The target is ribosomal protein S18 acetylase RimI from Flavobacteriaceae, possibly shown as a single domain.

Target sequence: MLVFREAKSTDVDRIANLHAQSWQQNYRGSFSDKFLDNEVLDDRLTVWHERFNNPKENQHIVIAEENGQLLGFICSYFKESAIYGTYLDNLHVSDAAKGKGIGTKLMGKLAQEINGRNYKNGFYLWVLNTNYAAISFYDRIGGKSLETVEANDIGDTVFQKTRYVWKDMNVFLKVVNTKIRIER

Starting binder, a 70-residue minibinder: MEIDVEDIRNEADVARAMEALLRSRDGQGAARYLRRLMRYLYRNNRRLLRFIFRLMRQNPALRDLLRHDI

In silico complex, binder last:
């Protein structure tokens, strides 16, 4: 049975492993092979252990699982920006979950949470500038690209990322509910 | 950052490194160093890693170093 629930501390290693595997598989060329092959698992483990040991008040982590297997997760920070709203920090779906619309369902649940809490300004995310498939998808579901910046806070490379925003959760939910299953 | 992560051996070394990170004008470089230190301690000294977690719980500015934002 497919279940969506808030993450517990016992999920931390599964989330970190899925996150690292997703980066190893999908972010070649954006991060170095050295970082992805040798460091990324420990990087994600330490970040996720910190998040569960010191959760911020606005931190919200939801997992999707089926028959005890982790299919995906979403990590967000409610009202992280007074201007851009809730920050969608991470959304990753396992290869085994492709074709089930898990990523779309997780994003829809975030939008429903934002609406249910009456939070303003919707949500935003950063996408790697070289992730053309994700950018194309975000454009198609009504995201607006606002700015591109350089960053070097992760790994050992300088990379570029673009901020995408969605202001109206009702508009977003219509698109997601009537259209496209996506896998990340 | 002048201190190699392998030279962080005790709580005083950790405290000194964290103070240097808080004073850095290069917030992204400070975040990169903190991540590297945490990875090293995860492998080599989990007691010091948990000390860092306690410092970050007590000092929101340290936790904010790992924020993704601009």
């Amino acid at each position: 049975m497919l279940v969506f629930r808030e993450a517990k501390s016992t999920d931390v290693d599964r989330i970190a492993n899925l996150h690292a595997q997703s980066w190893q598989q999908n972010y070649r060329g954006s991060f170095s092979d050295k970082f992805l092959d040798n460091e990324v698992l420990d990087d994600r483990l330490t970040v996720w252990h910190e998040r569960f040991n010191n959760p911020k008040e606005n931190q919200h982590i939801v997992i999707a699982e089926e028959n005890g297997q982790l299919l995906g997760f979403i990590c967000s920070y409610f009202k992280e920006s007074a201007i851009y709203g809730t920050y969608l920090d991470n959304l990753h779906v396992s290869d085994a979950a492709k074709g089930k619309g898990i990523g779309t369902k997780l994003m829809g649940k975030l939008a429903q949470e934002i609406n249910g809490r009456n939070y303003k300004n919707g949500f935003y995310l950063w996408v790697l500038n070289t992730n053309y498939a994700a950018i194309s998808f975000y454009d198609r579901i009504g995201g607006k690209s606002l700015e591109t910046v350089e960053a070097n806070d992760i790994g050992d490379t300088v990379f570029q990322k673009t901020r995408y925003v969605w202001k109206d959760m009702n508009v977003f939910l219509k698109v997601v509910n009537t259209k496209i299953r996506i896998e990340r | 950052m002048e201190i190699d992560v392998e030279d962080i051996r005790n709580e005083a070394d950790v405290a000194r490194a964290m103070e240097a990170l808080l004073r850095s004008r290069d917030g992204q470089g400070a975040a990169r160093y903190l991540r590297r230190l945490m990875r090293y301690l995860y492998r080599n000294n989990r007691r010091l890693l948990r000390f860092i977690f306690r410092l970050m719980r007590q000092n929101p500015a340290l936790r904010d170093l790992l924020r993704h934002d601009i």

The structures and binding effects described here were all computed; none was measured in a laboratory.

The first mutant carried R to N at position 50. R50 sat in the binder's third helix and had no steady contact with the target. The mutation was predicted to leave a weaker binder, so the starting design remained the incumbent. The model could not settle the mutant reliably on the target, and since R50 had touched nothing steadily, the contacts do not explain the loss.

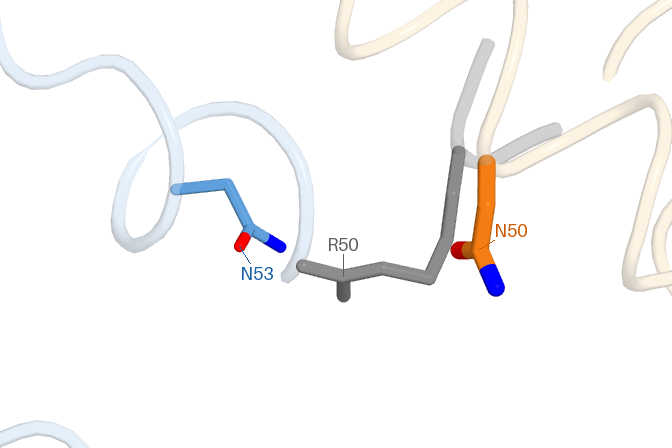
Close-up of R50N, with the old side chain in gray, the new one in orange and the target's N53 in blue. Only one of the repeated predictions is pictured each time, with dashes for its possible hydrogen bonds; the text goes by what most predictions agree on, which may be fewer bonds.

The next mutation was I to F at position 70, the last residue of the binder, in a loop. I70 made only slight contact with the target's W126. By prediction, I70F produced far tighter binding than the incumbent, and it was carried forward. F70 packed against the target's W23, Y27, F31, W126, V127, L128, I154, F159 and K161, while its backbone hydrogen-bonded to H19, W23, N90 and H92. The likely reason is that a large aromatic ring suits a site so rich in aromatic and greasy side chains.

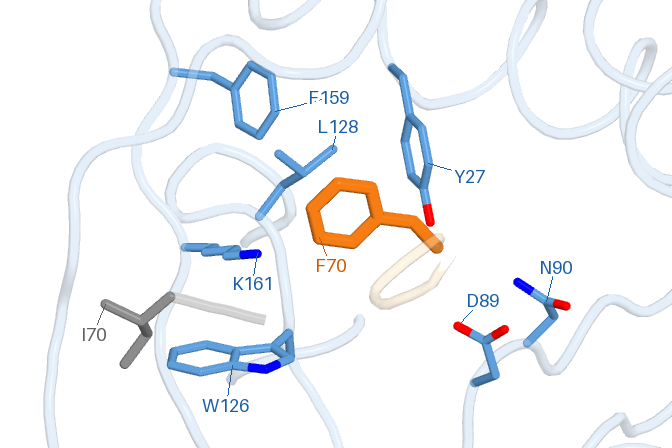
Close-up of I70F, with the old binder laid onto the new pose, beside the target's Y27, D89, N90, W126, L128, F159 and K161.

Two arginines were then replaced together: R to A at position 54, in the third helix, and R to A at position 67, in a loop. R54 had no steady target contact, and R67 only brushed D153. The pair seemed to help binding, according to the prediction, and became the new incumbent. A54 still touched nothing steadily, and A67 lay only lightly against Y87 and D89. Elsewhere, the binder's R35 gained a salt bridge with D43, and the side chain of R63 a hydrogen bond to the backbone of N54. These gains may have contributed, but the shares of the two mutations cannot be separated.

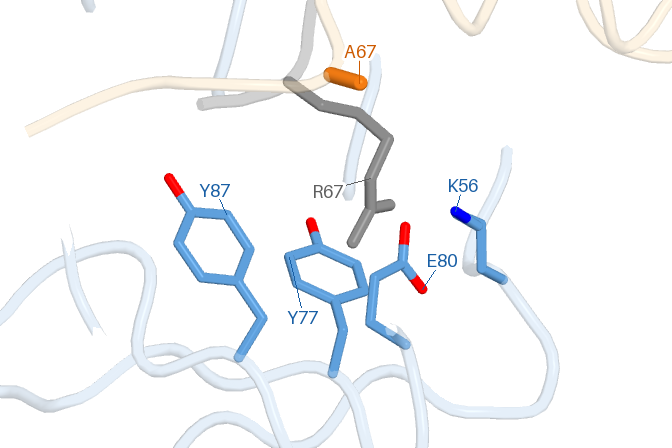
Close-up of R67A near the target's K56, Y77, E80 and Y87.

Attention moved to the second helix, with R to N at position 32. R32 reached the target's loop at N152 and D153, packing on both and hydrogen-bonding to the side chain and backbone of N152. The complex with R32N was predicted to be much looser than the incumbent's, and the mutation was dropped. N32 made only faint contact with N152, D153 and G155, and R35 lost its salt bridge with D43. Asparagine is shorter and uncharged, so it probably could not replace arginine's reach or its attraction to D153.

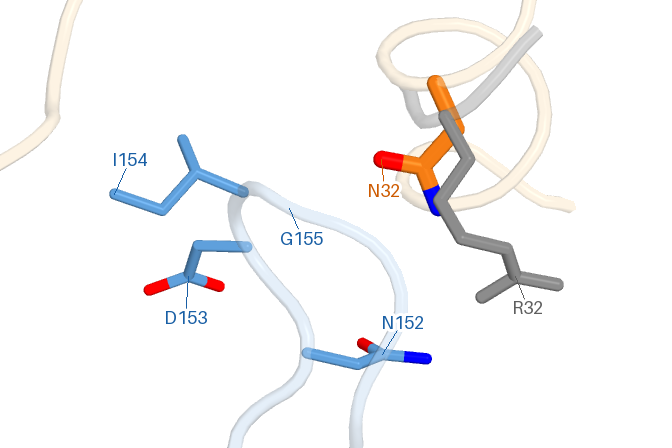
Close-up of R32N beside the target's N152, D153, I154 and G155.

The next mutant had I to V at position 52, in the third helix, where I52 had no steady target contact. It was predicted to engage the target more tightly than the incumbent did, and V52 was kept. V52 touched nothing steadily either. The binder's Y42 now packed on D42 and its D69 on W23, but why so small a trim at position 52 should help is not clear from the contacts.

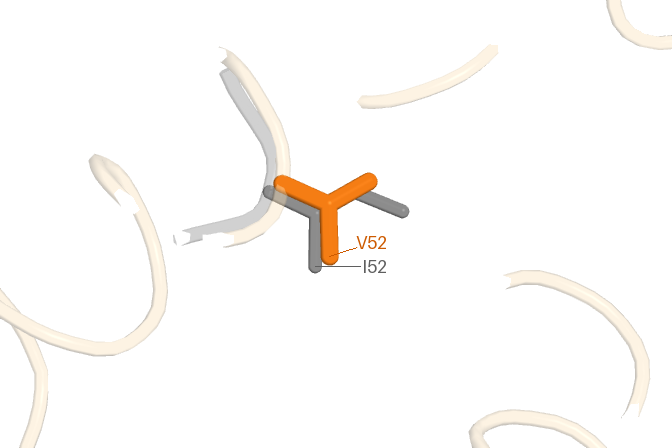
Close-up of I52V, with no target residue near enough to be drawn.

A double mutant followed: F to L at position 53 and R to Y at position 57, both in the third helix. F53 packed on the target's H49, E50 and N53, with a backbone hydrogen bond to N54; R57 packed on N54 and hydrogen-bonded to it. Together the mutations were predicted to yield a far looser binder, and neither was kept. The model found no dependable placement for the mutant. Loss of the aromatic ring and of the arginine's polar contact may both have mattered, but this pair cannot apportion the blame.

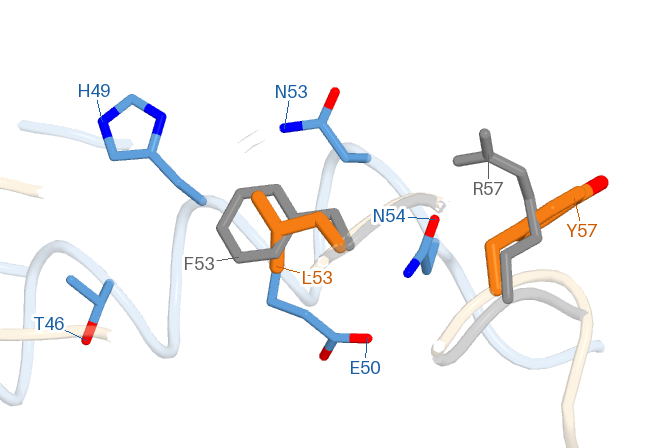
Close-up of F53L and R57Y, laid onto the earlier pose, near the target's T46, H49, E50, N53 and N54.

M to A at position 56, in the third helix, was next combined with R to S at position 63, in the fourth. M56 packed on the target's E50. R63 formed a salt bridge with the same glutamate, packed on K56 and hydrogen-bonded through its side chain to the backbone of N54. This mutant was modelled as a much weaker binder, and the incumbent stood. Its pose was not reliable. Both replacements were smaller and neither was charged, so lost packing and lost attraction to E50 are plausible, though unseparated, causes.

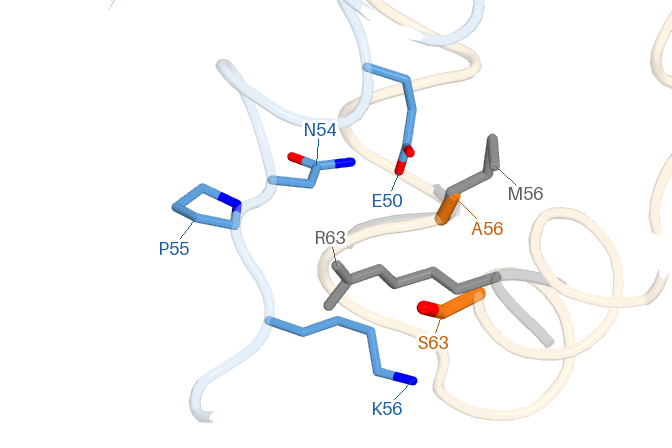
Close-up of R63S and M56A, laid onto the earlier pose, with the target's E50, N54, P55 and K56.

Another pair joined R to S at position 35, in the second helix, with F to A at position 53. R35 formed a salt bridge with the target's D43, hydrogen-bonded through its side chain to the backbone of D153 and packed on I154, despite lying close to the like-charged R44. F53 held its place against H49, E50 and N53. Compared with the incumbent, the double mutant was expected to bind far more loosely, and it was set aside. No trustworthy pose emerged. The pair removed both a charge and an aromatic ring, and either loss could have been costly.

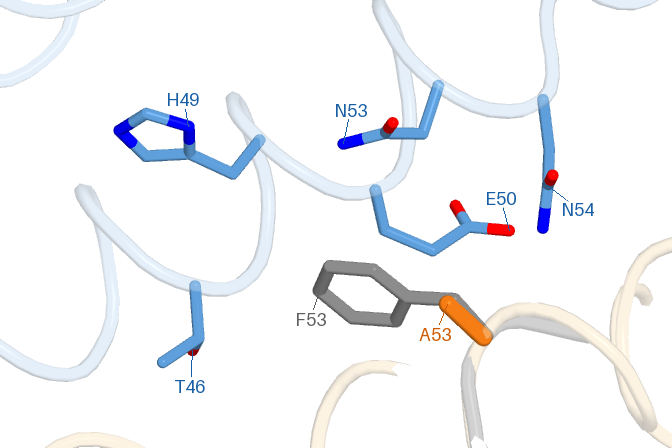
Close-up of F53A, laid onto the earlier pose, beside the target's T46, H49, E50, N53 and N54.

Position 35 was changed again, R to N, this time with R to E at position 63. The old contacts were those just described: R35 with D43, D153 and I154, and R63 with E50, N54 and K56. The prediction was that this pair hurt binding severely, and the incumbent was unchanged. The model again lost confidence in the placement. E63 would put a negative charge where R63 had paired with the negative E50, a likely source of repulsion, but the share owed to R35N is unknown.

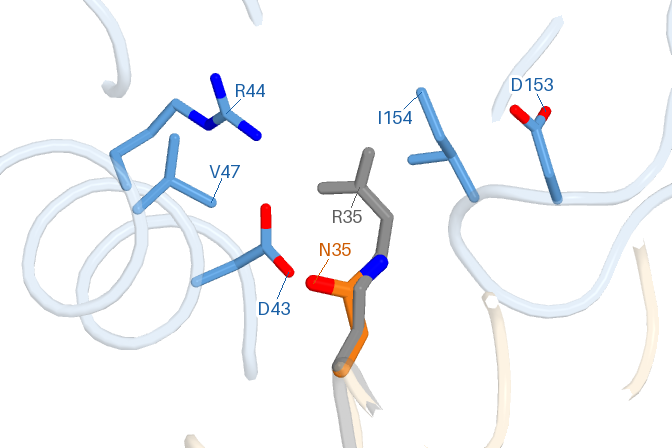
Close-up of R35N, laid onto the earlier pose, near the target's D43, R44, V47, D153 and I154.

A single mutation came next, L to F at position 49 in the third helix. L49 had no steady contact with the target. The complex bearing L49F was predicted to be far looser than the incumbent's, and L49 was retained. The mutant had no reliable pose. The bulkier ring may have disturbed the binder's own packing, but the contacts cannot confirm this.

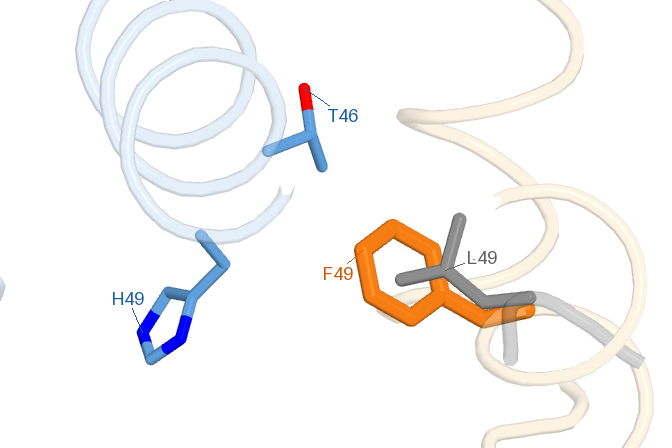
Close-up of L49F, laid onto the earlier pose, with the target's T46 and H49.

Position 32 was revisited with R to K. R32 still packed on N152 and D153 and hydrogen-bonded to N152, side chain and backbone alike. The R32K mutant was predicted to engage the target less tightly than the incumbent, which therefore stayed. K32 packed on D153 but made neither hydrogen bond, and nearby Q28 lost some of its own contacts. Lysine keeps the positive charge, so charge alone was apparently not enough here.

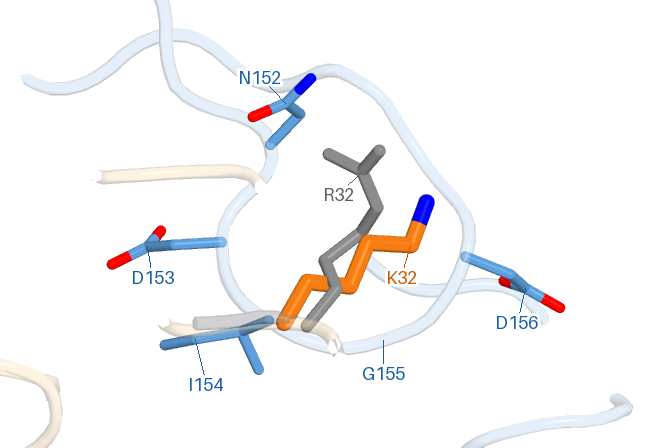
Close-up of R32K beside the target's N152, D153, I154, G155 and D156.

The next mutant combined A to M at position 31, in the second helix, with F to I at position 53. A31 only grazed D153, while F53 kept its contacts with H49, E50, N53 and N54. Applied together, the mutations were predicted to yield a far looser binder, and both were discarded. The pose was unreliable. Isoleucine is greasy but not aromatic, which may be why it could not stand in for F53; the larger side chain at 31 may also have interfered.

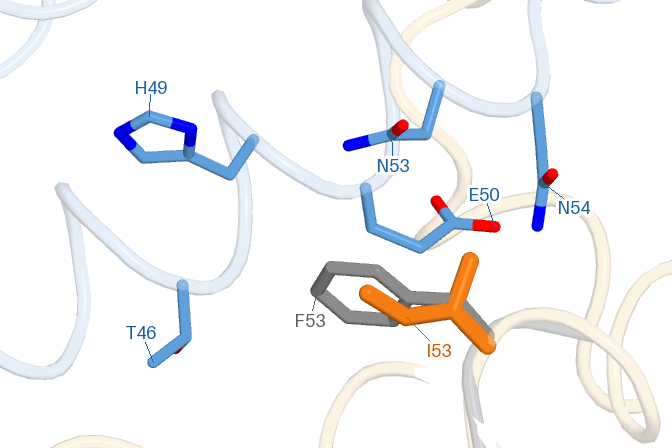
Close-up of F53I, laid onto the earlier pose, near the target's T46, H49, E50, N53 and N54.

Q to N at position 28, in the second helix, was paired with F to L at position 70. Q28 packed on A151, N152 and D153 and hydrogen-bonded through its side chain to the backbone of N152 and D153; F70 filled its aromatic site. The pair was predicted to leave a much weaker binder, and the incumbent held. N28 lost its contact with A151 and both bonds to the backbone, keeping a hydrogen bond to N152's side chain. L70 kept its backbone hydrogen bonds but no longer packed on F31 or K161. Shorter reach at 28 and a smaller, non-aromatic group at 70 are both plausible causes.

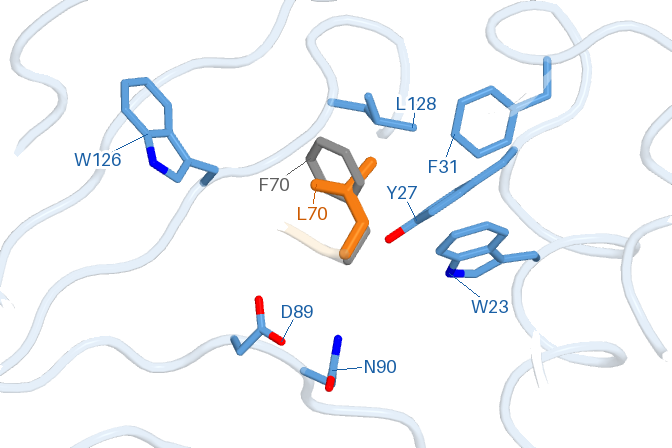
Close-up of F70L with the target's W23, Y27, F31, D89, N90, W126 and L128.

M to I at position 56 was then tried alone. M56 packed on E50. By prediction, the mutation produced looser binding than the incumbent, and M56 was kept. I56 still packed on E50, and R43 and L66 even gained contacts, so the listed interactions do not account for the loss.

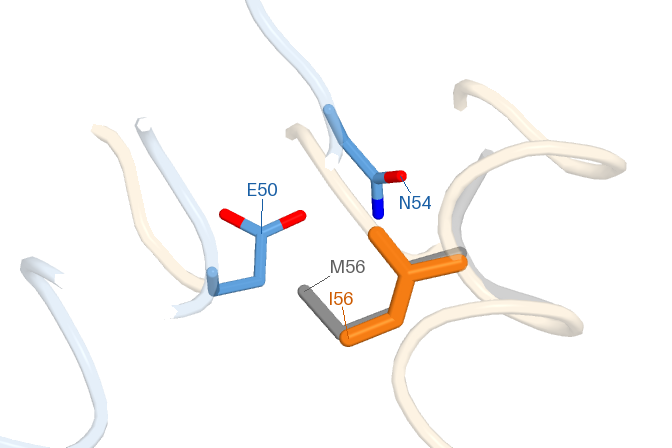
Close-up of M56I beside the target's E50 and N54.

The last mutant paired Y to W at position 42, in the second helix, with F to V at position 51, in the third. Y42 packed on D42, L45 and T46; F51 had no steady target contact. The combination seemed to help binding, in the model's estimate, and both mutations were carried forward. W42 kept the old contacts and added H49, while V51 still touched nothing steadily. Tryptophan's larger aromatic surface probably accounts for the added contact, but the effect of F51V was not isolated.

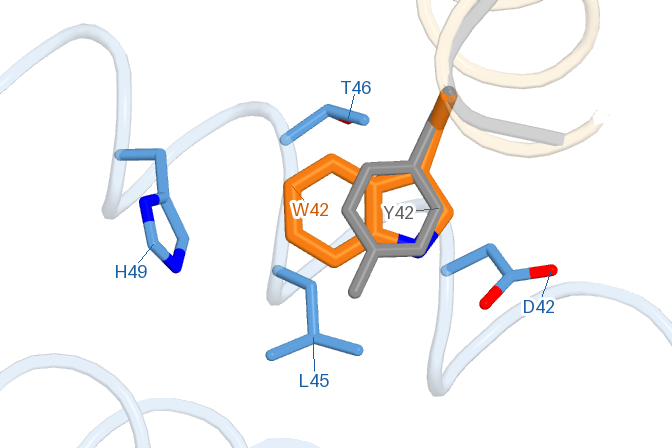
Close-up of Y42W with the target's D42, L45, T46 and H49.

This last mutant was the overall best, predicted to bind far more tightly than the starting design. It carried I70F, R54A, R67A, I52V, Y42W and F51V.

Final binder: MEIDVEDIRNEADVARAMEALLRSRDGQGAARYLRRLMRYLWRNNRRLLRVVFALMRQNPALRDLLAHDF

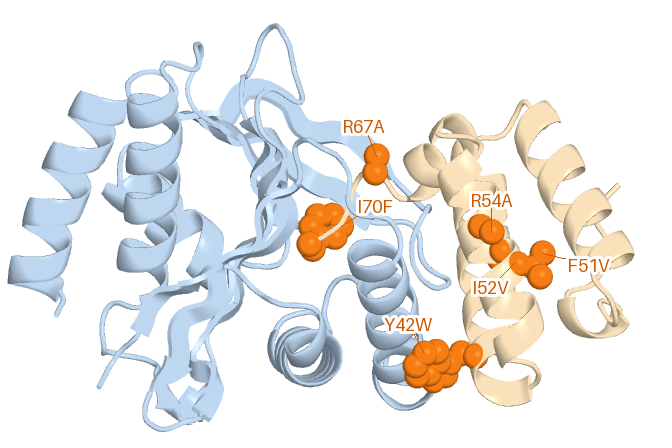
The whole final complex, with the target in pale blue, the binder in pale orange and the changed side chains as orange spheres.

The predictions favor a binder that meets this target in three ways. At position 70, they favor a large aromatic side chain among W23, Y27, F31, W126 and F159: phenylalanine far surpassed isoleucine, and leucine fared badly, though alongside Q28N. Along the second helix, they favor arginine at 32, where neither asparagine nor lysine sufficed. Arginine at 35, 39 and 43 faces the acidic residues E39, D42 and D43; replacements at 35 failed only in pairs, and 39 and 43 were never tested. A broad aromatic at 42 also looks favorable, with the doubt left by F51V. Near H49, E50 and N54, the predictions favor keeping F53, M56 and R63, though only M56 was tested alone. What they disfavor is shortening or neutralizing the arginine at 32, and assuming that residues without target contacts are free to change: R50N and L49F both lost ground, while I52V gained it.